# Substitutions in a minibinder against Paracoccus peptide deformylase

The target is peptide deformylase from Paracoccus: MADEAAGRDGATRPTLPGLAPGRPRAILLAPDARLLQRCEPAGVLNAPAIREIVADLLASLPPRQGPGIAAPQIGRMYRIFVMAPHLAKGTPVVFIDPEILWRSDETDTRIEHCLSRPDKSCHVTRPVSIRLGWYDLYGRYHAELLEGPRARAAQHLADHLDGRLISET

The starting minibinder is: MSEEEEEEKERERVLLYYENLMHLRRLVIDLIERGRFEKAAIVFKRFLKVAKEAPKKAVIRFLEDV

Co-folded model of the target and the binder:
Amino acid sequence: MADEAAGRDGATRPTLPGLAPGRPRAILLAPDARLLQRCEPAGVLNAPAIREIVADLLASLPPRQGPGIAAPQIGRMYRIFVMAPHLAKGTPVVFIDPEILWRSDETDTRIEHCLSRPDKSCHVTRPVSIRLGWYDLYGRYHAELLEGPRARAAQHLADHLDGRLISET
Amino acid sequence: MSEEEEEEKERERVLLYYENLMHLRRLVIDLIERGRFEKAAIVFKRFLKVAKEAPKKAVIRFLEDV
């Protein structure tokens, strides 16, 4: 079956090998209270539960620009986010229980957009580089230096896990 | 593969295990501080599994730093 990769309207939704298709979920919009709460560690879940959340995130991520999607944006209050394919060599990357281990002193300011605040763009100052630790869908631990747009996206998405939304500075 | 490359790969492996152990420790402590003791026990079992598989150098470093 080759239908895992395509949406019903012909637009290609991101997929991952071996992951059953998820269900699109409503994107929560500010000021929904769940967007302001800290998420639970995903490490308390079993693998099928994590895979279900990730599948729904992928099904809910629009094919347009943006950093990706975090689980609280679809009402799943666990520390999981997916980085958009255009920032990750054309395939989505799953980050389970991500943690910023180090931040550069150097910062820059860029315009950011958020699925949960669709009518706003914000100038946000962030470290240009971070070291990020996380688990993949197979439970393997990774820790890597991220720079530029990838670092910015990871920080944006990690903020969602701590109940922080972008705001104009 | 040169001896230098093998040593660098081992250092990277040690660092990743150390970071994984520290990450799991922080998760357990956070869950305990939030009163989530049953969930903390789940994460602690993962910690023990990783510690048993880890290189000796990673475990020693972890223990010295906690």

All structures and binding outcomes here come from computation, not from experiment.

Trial 1. The starting design, the first parent, receives N20H, D30E and L31F in helix 1. Binder N20 hydrogen-bonds to target Y135, D30 forms a salt bridge with target R38, and L31 rests on target P41. The variant is predicted to bind more tightly and becomes the parent. H20 and E30 preserve the polar contacts, while E30 also reaches target P41 and F31 adds target V44. Larger side chains may cover this target loop better, though no substitution is tested alone.

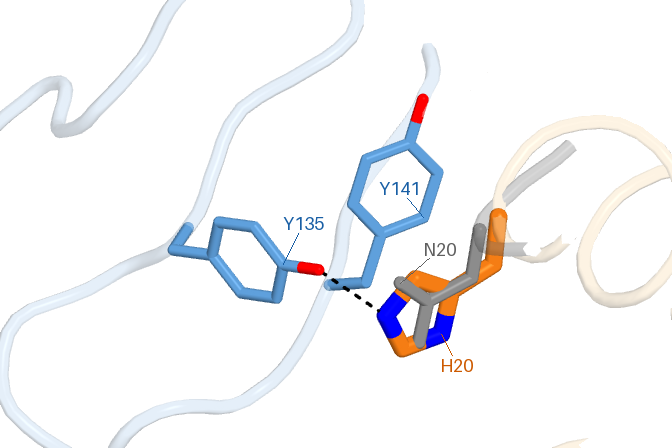
N20H beside target Y135 and Y141, with the old side chain gray, the new one orange and target residues blue. These views use one predicted model apiece and draw its polar contacts as dashes; a bond that most other predictions lack is treated as absent in the text.

Trial 2. L15M, E19L, R26K and E30N alter helix 1. Binder L15 grazes target R131, while E19, R26 and E30 form salt bridges with target R131, E99 and R38, respectively. The predicted loss is large, and the parent stays. K26 keeps its bridge, but L19 touches only target L101, and M15 and N30 make no steady contact. Removing both acidic partners of the target arginines is the likely cause.

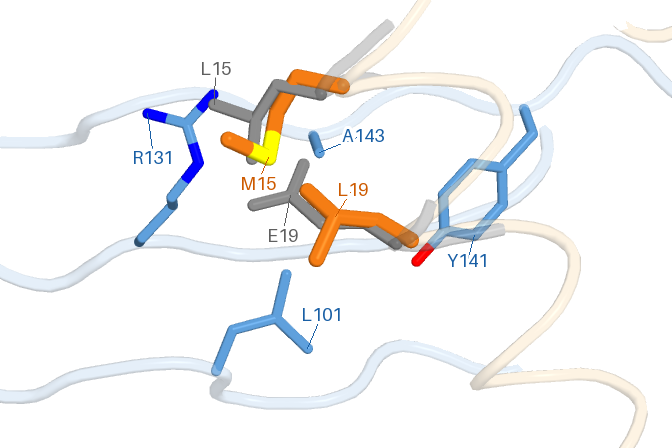
E19L and L15M with target L101, R131, Y141 and A143.

Trial 3. H23I and L27R accompany the loop substitution R36H. Binder H23 hydrogen-bonds to target E99 and lies against Y135 and Y141; L27 touches target P41, and R36 pairs with target E40. The modelled interaction gets weaker. I23 loses the hydrogen bond and both tyrosine contacts, and H36 disengages. R27 pairs with target E99 but approaches the positive target R79, and binder E30 loses its salt bridge. Disrupted polar contacts along helix 1 may explain the decline.

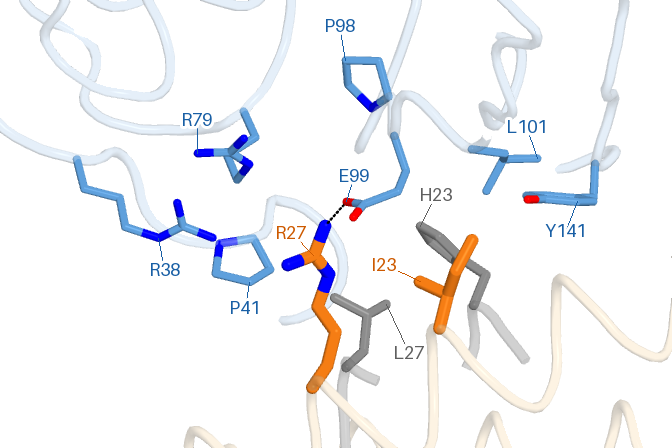
H23I and L27R among target P41, R79, E99, L101 and Y141.

Trial 4. L15H, H20F and R46I span both helices. Binder L15 lies at the edge of target R131, H20 hydrogen-bonds to target Y135, and R46 bonds to the backbone of target G139. By the score, the variant is far inferior. It cannot be placed reliably on the target, so its contacts are unknown. Neither phenylalanine nor isoleucine can supply the old side-chain hydrogen bonds, which may contribute.

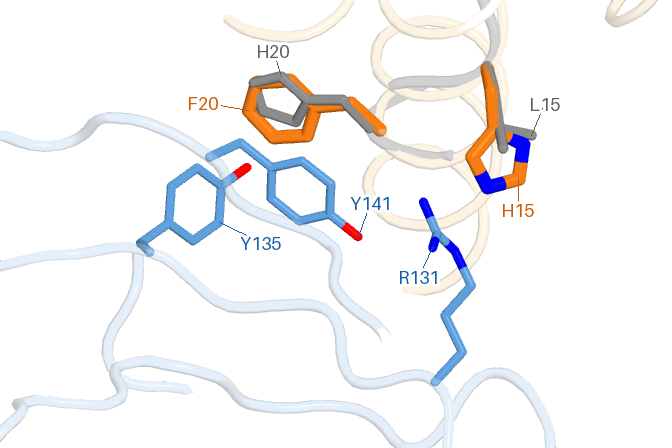
H20F and L15H, laid onto the parent's pose, near target R131, Y135 and Y141.

Trial 5. S2L changes a residue near the binder's N-terminus that has no stable target contact. Predicted binding is essentially unchanged, and the substitution is not kept. L2 also stays unengaged, presumably because it lies too far from the interface.

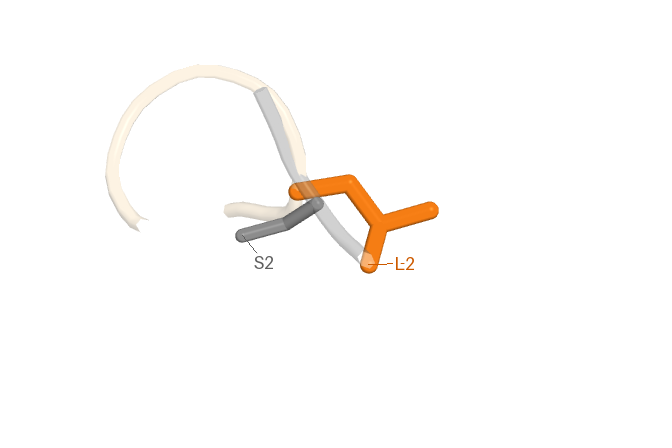
S2L, with no target residue close enough to draw.

Trial 6. F31Y adds a hydroxyl to the helix 1 ring that sits against target P41 and V44. The result is a predicted gain, and this variant becomes the parent. Y31 retains both contacts and hydrogen-bonds to the P41 backbone, while binder I42 now meets target V44. The benefit probably comes from adding a polar bond without sacrificing ring packing.

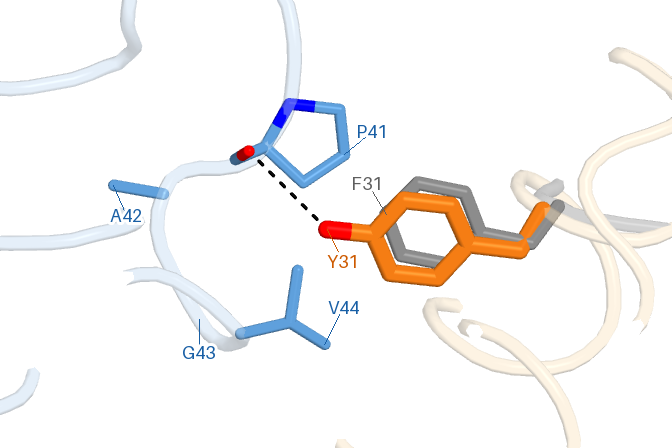
F31Y against target P41, A42, G43 and V44.

Trial 7. E19P, R26L and R34L replace charged residues in helix 1. Binder E19 pairs with target R131 and R26 with target E99; R34 touches target E40, close to the like charge of target R38. Much weaker binding is predicted, and no dependable pose emerges. Both salt bridges become impossible, and proline may also distort the helix.

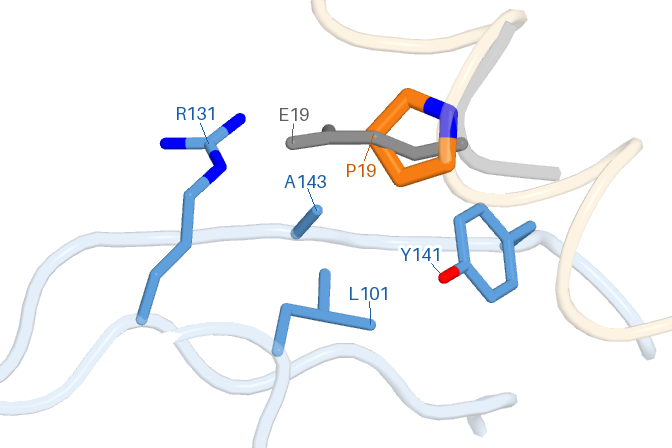
E19P, superposed on the parent's pose, with target L101, R131, Y141 and A143.

Trial 8. L16R changes a helix 1 leucine that lies across the target strand residues Y141, H142 and A143. The variant is predicted to bind more weakly, so L16 stays. R16 only brushes Y141. This single substitution suggests that the patch suits a compact nonpolar side chain better than a long, charged one.

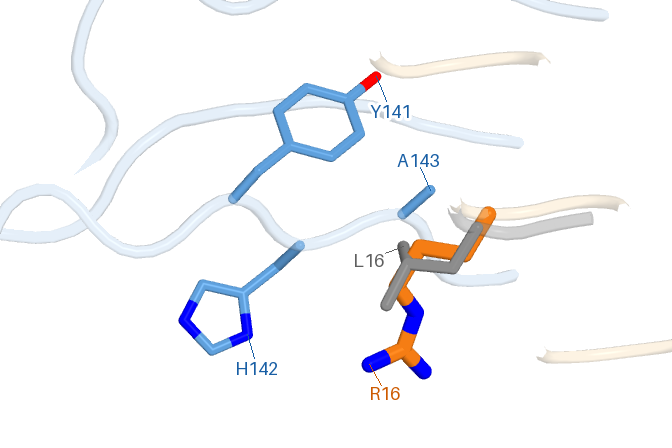
L16R beside target Y141, H142 and A143.

Trial 9. The substitutions are E19K, R34Y, R36W and R46I. Binder E19 pairs with target R131, R34 and R36 contact target E40, and R46 now only skims target G43. A large predicted loss follows, with the binder's placement uncertain. Lysine at 19 would face a positive arginine, so repulsion is plausible, but its effect cannot be separated from the others.

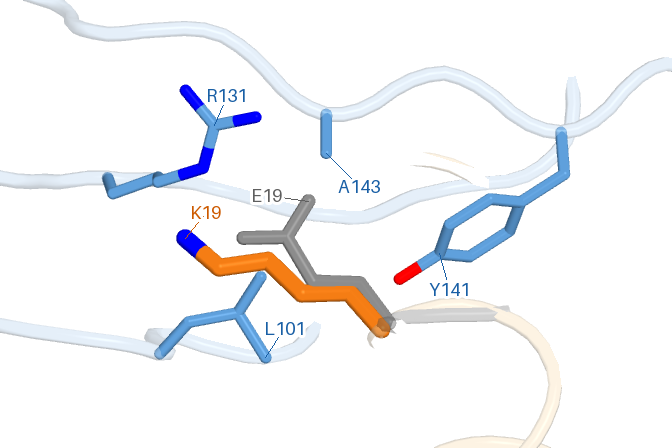
E19K, laid onto the parent's pose, near target L101, R131, Y141 and A143.

Trial 10. L24Y, Y31H, R36Q and R46L are combined. Binder L24 and R46 lightly touch target Y135 and G43, respectively; Y31 bonds to the target P41 backbone, and R36 pairs with target E40. The modelled interaction becomes far weaker. Without a trustworthy pose, contacts cannot explain the result.

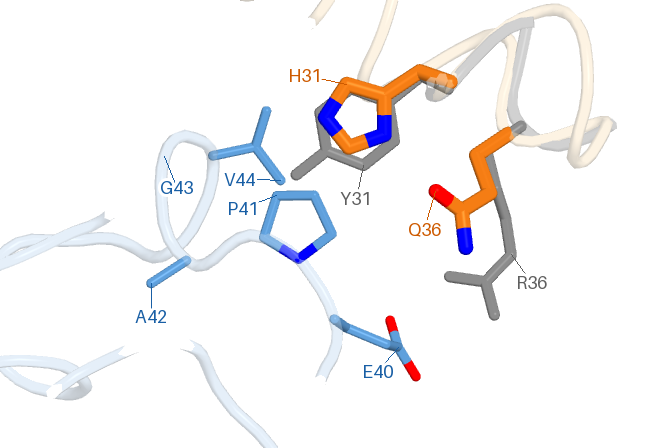
Y31H and R36Q, superposed on the parent's pose, along target E40 to V44.

Trial 11. The reversion Y31F joins V43T, R46Q and K52A in helix 2. Binder Y31 bonds to the target P41 backbone, V43 and R46 graze target V44 and G43, respectively, and K52 has no steady partner. The variant is superior by the score and becomes the parent. F31 gives up the hydrogen bond but lies on target P41 and G43, and Q46 meets target V44. T43 and A52 make little or no contact. Elsewhere, binder H23 gains a hydrogen bond to the backbone of target D97, which binder L27 now touches. Better overall seating may outweigh the lost bond, although no one substitution can be credited.

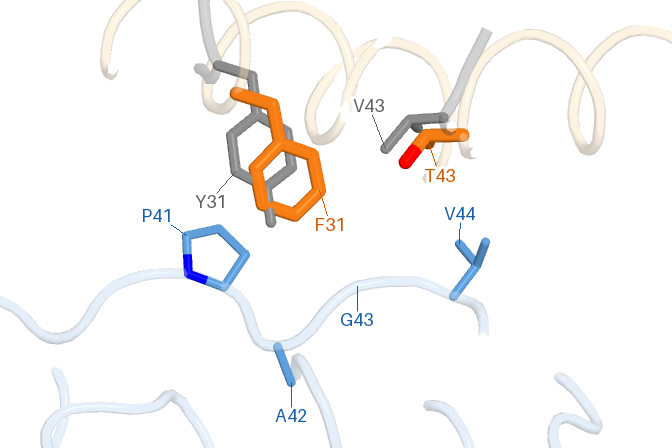
Y31F and V43T with target P41, A42, G43 and V44.

Trial 12. E30Q, F31H and R34I alter the end of helix 1. All three parent residues touch target P41; E30 also pairs with target R38, and R34 bonds to the target C39 backbone. The variant is predicted to bind much more weakly. The new side chains still reach P41, but the salt bridge and backbone bond disappear, suggesting that packing alone cannot replace them.

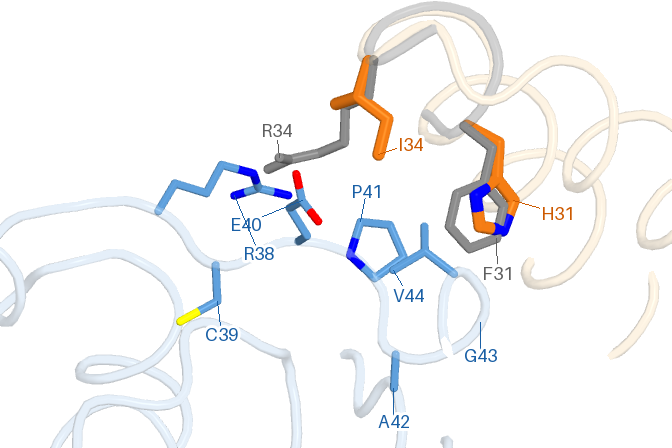
R34I and F31H along target R38 to V44.

Trial 13. The parent receives L15Y, L16M, R34E and K39W. Binder L16 rests on target Y141 and A143, and R34 contacts target C39, E40 and P41. Binder L15 and K39 touch the target only marginally. The predicted loss is large, and the model settles on no reliable arrangement. E34 might be repelled by target E40, or the added bulk might fit poorly.

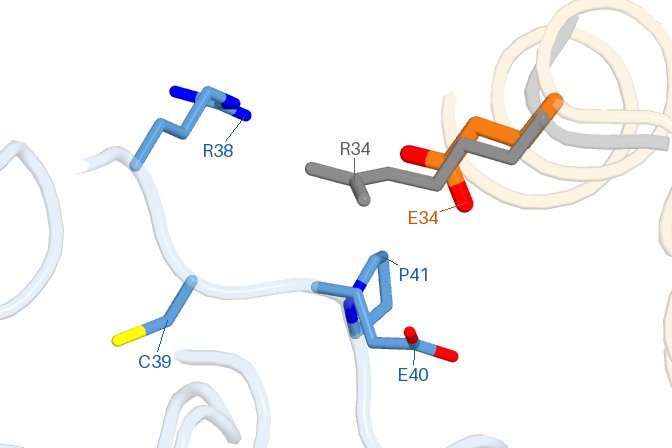
R34E, laid onto the parent's pose, near target R38, C39, E40 and P41.

Trial 14. E30N, R34L and R36Y replace binder residues that make polar contacts with target R38, the C39 backbone and E40, respectively. This combination is far inferior by the score. Y36 hydrogen-bonds to E40 and touches target V44, but L34 keeps only target P41, which N30 scarcely reaches. As in trial 12, losing the polar contacts at 30 and 34 is a likely reason.

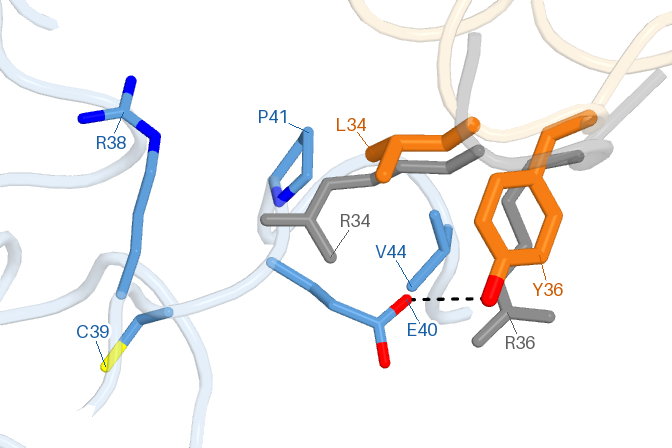
R34L and R36Y with target R38, C39, E40, P41 and V44.

Trial 15. E19G, H20Q, E30K and F31L run along helix 1. The binder glutamates pair with target R131 and R38, H20 bonds to target Y135, and F31 covers target P41 and G43. The modelled interaction weakens sharply. The binder shifts, both salt bridges vanish, and positions 20 and 23 lose their hydrogen bonds. Binder E8 takes over the pairing with target R131, apparently without making up the difference.

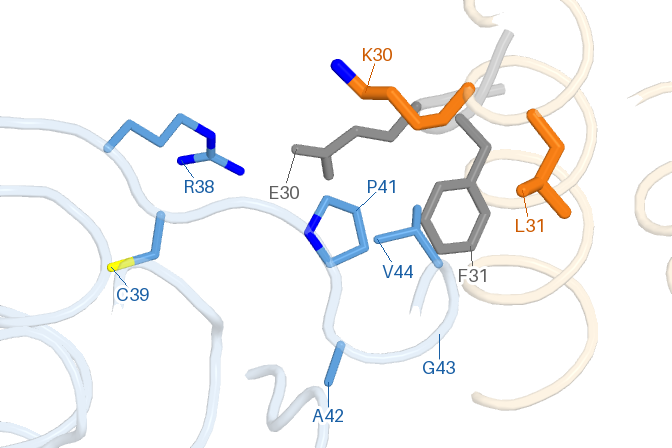
E30K and F31L near target R38, P41, G43 and V44.

Trial 16. Of the binder residues changed by E10F, L27Q, K49E and A52P, only L27 steadily contacts the target, at P41 and D97. Much weaker binding is predicted. Q27 keeps P41 but loses D97, and binder H23 loses its bond to the D97 backbone. These modest changes may not explain the whole loss; proline could also destabilize helix 2.

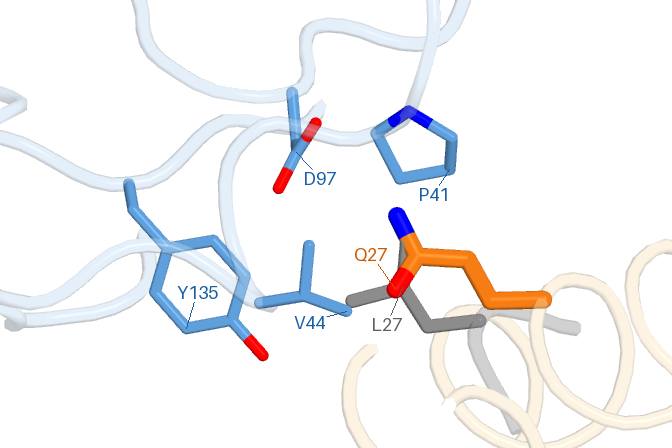
L27Q among target P41, V44, D97 and Y135.

Trial 17. E19Q, R34K and I42A come together. Binder E19 pairs with target R131, R34 bonds to the target C39 backbone, and I42 touches target L45. The outcome is a predicted loss. A42 still reaches L45, but Q19 keeps only target L101, and K34 loses the backbone bond while remaining near the positive target R38. Even these similar side chains seem unable to reproduce the parent's polar contacts.

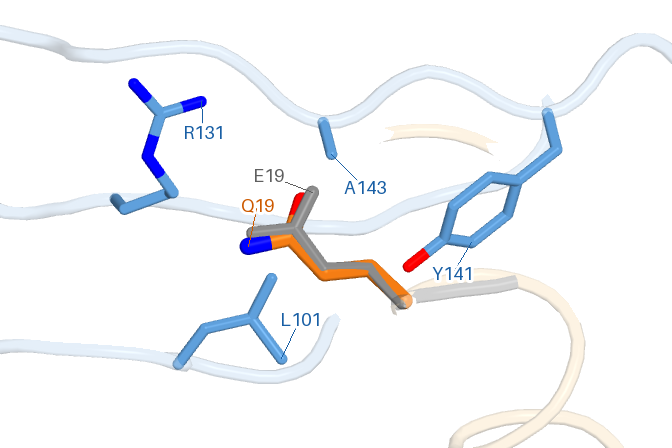
E19Q with target L101, R131, Y141 and A143.

Trial 18. R36N replaces the binder loop arginine that forms a salt bridge with target E40. Predicted binding stays about level, and the parent is retained. N36 has no lasting contact, while binder K39 gains a hydrogen bond to the target A42 backbone. Either the bridge contributes little or the new bond offsets its loss.

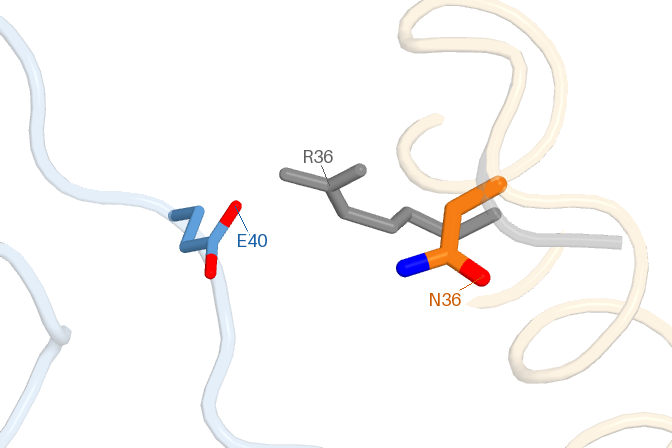
R36N beside target E40.

The best design comes from trial 11 and is predicted to bind far more tightly than the start. It carries N20H, D30E, L31F, V43T, R46Q and K52A: MSEEEEEEKERERVLLYYEHLMHLRRLVIEFIERGRFEKAAITFKQFLKVAAEAPKKAVIRFLEDV

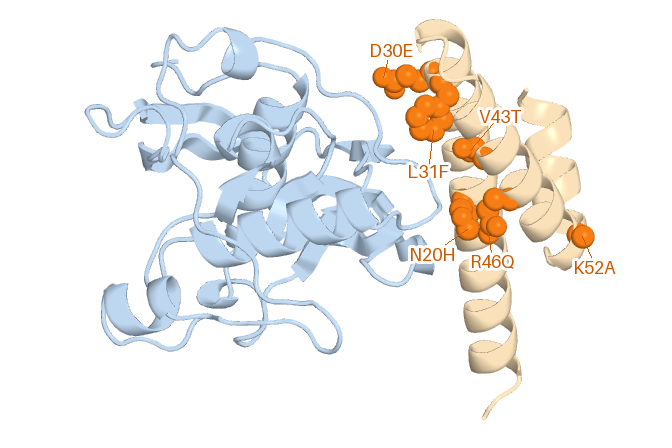
The final complex, with the target pale blue, the binder pale orange and side chains that differ from the start as orange spheres.

The predictions favor a binder whose first helix joins nonpolar packing to matched polar contacts. On the target's strands, they favor leucine at 16 against Y141 and A143, glutamate at 19 for R131, and a positive residue at 26 for E99. Histidines at 20 and 23 combine packing on target Y141 with hydrogen bonds, the first to target Y135 and the second to D97 and E99.

Around target P41, the preferred residues are leucine at 27, glutamate at 30 for target R38, phenylalanine or tyrosine at 31, and arginine at 34 for the target C39 backbone. Binder I42 and Q46 add contacts with target L45 and V44, whereas R36 appears replaceable. The predictions disfavor arginine at 16, neutralizing or reversing the acids at 19 and 30, nonpolar residues at 20 and 23, and proline within the helices. Most of these preferences rest on combined substitutions, so their individual weights remain uncertain.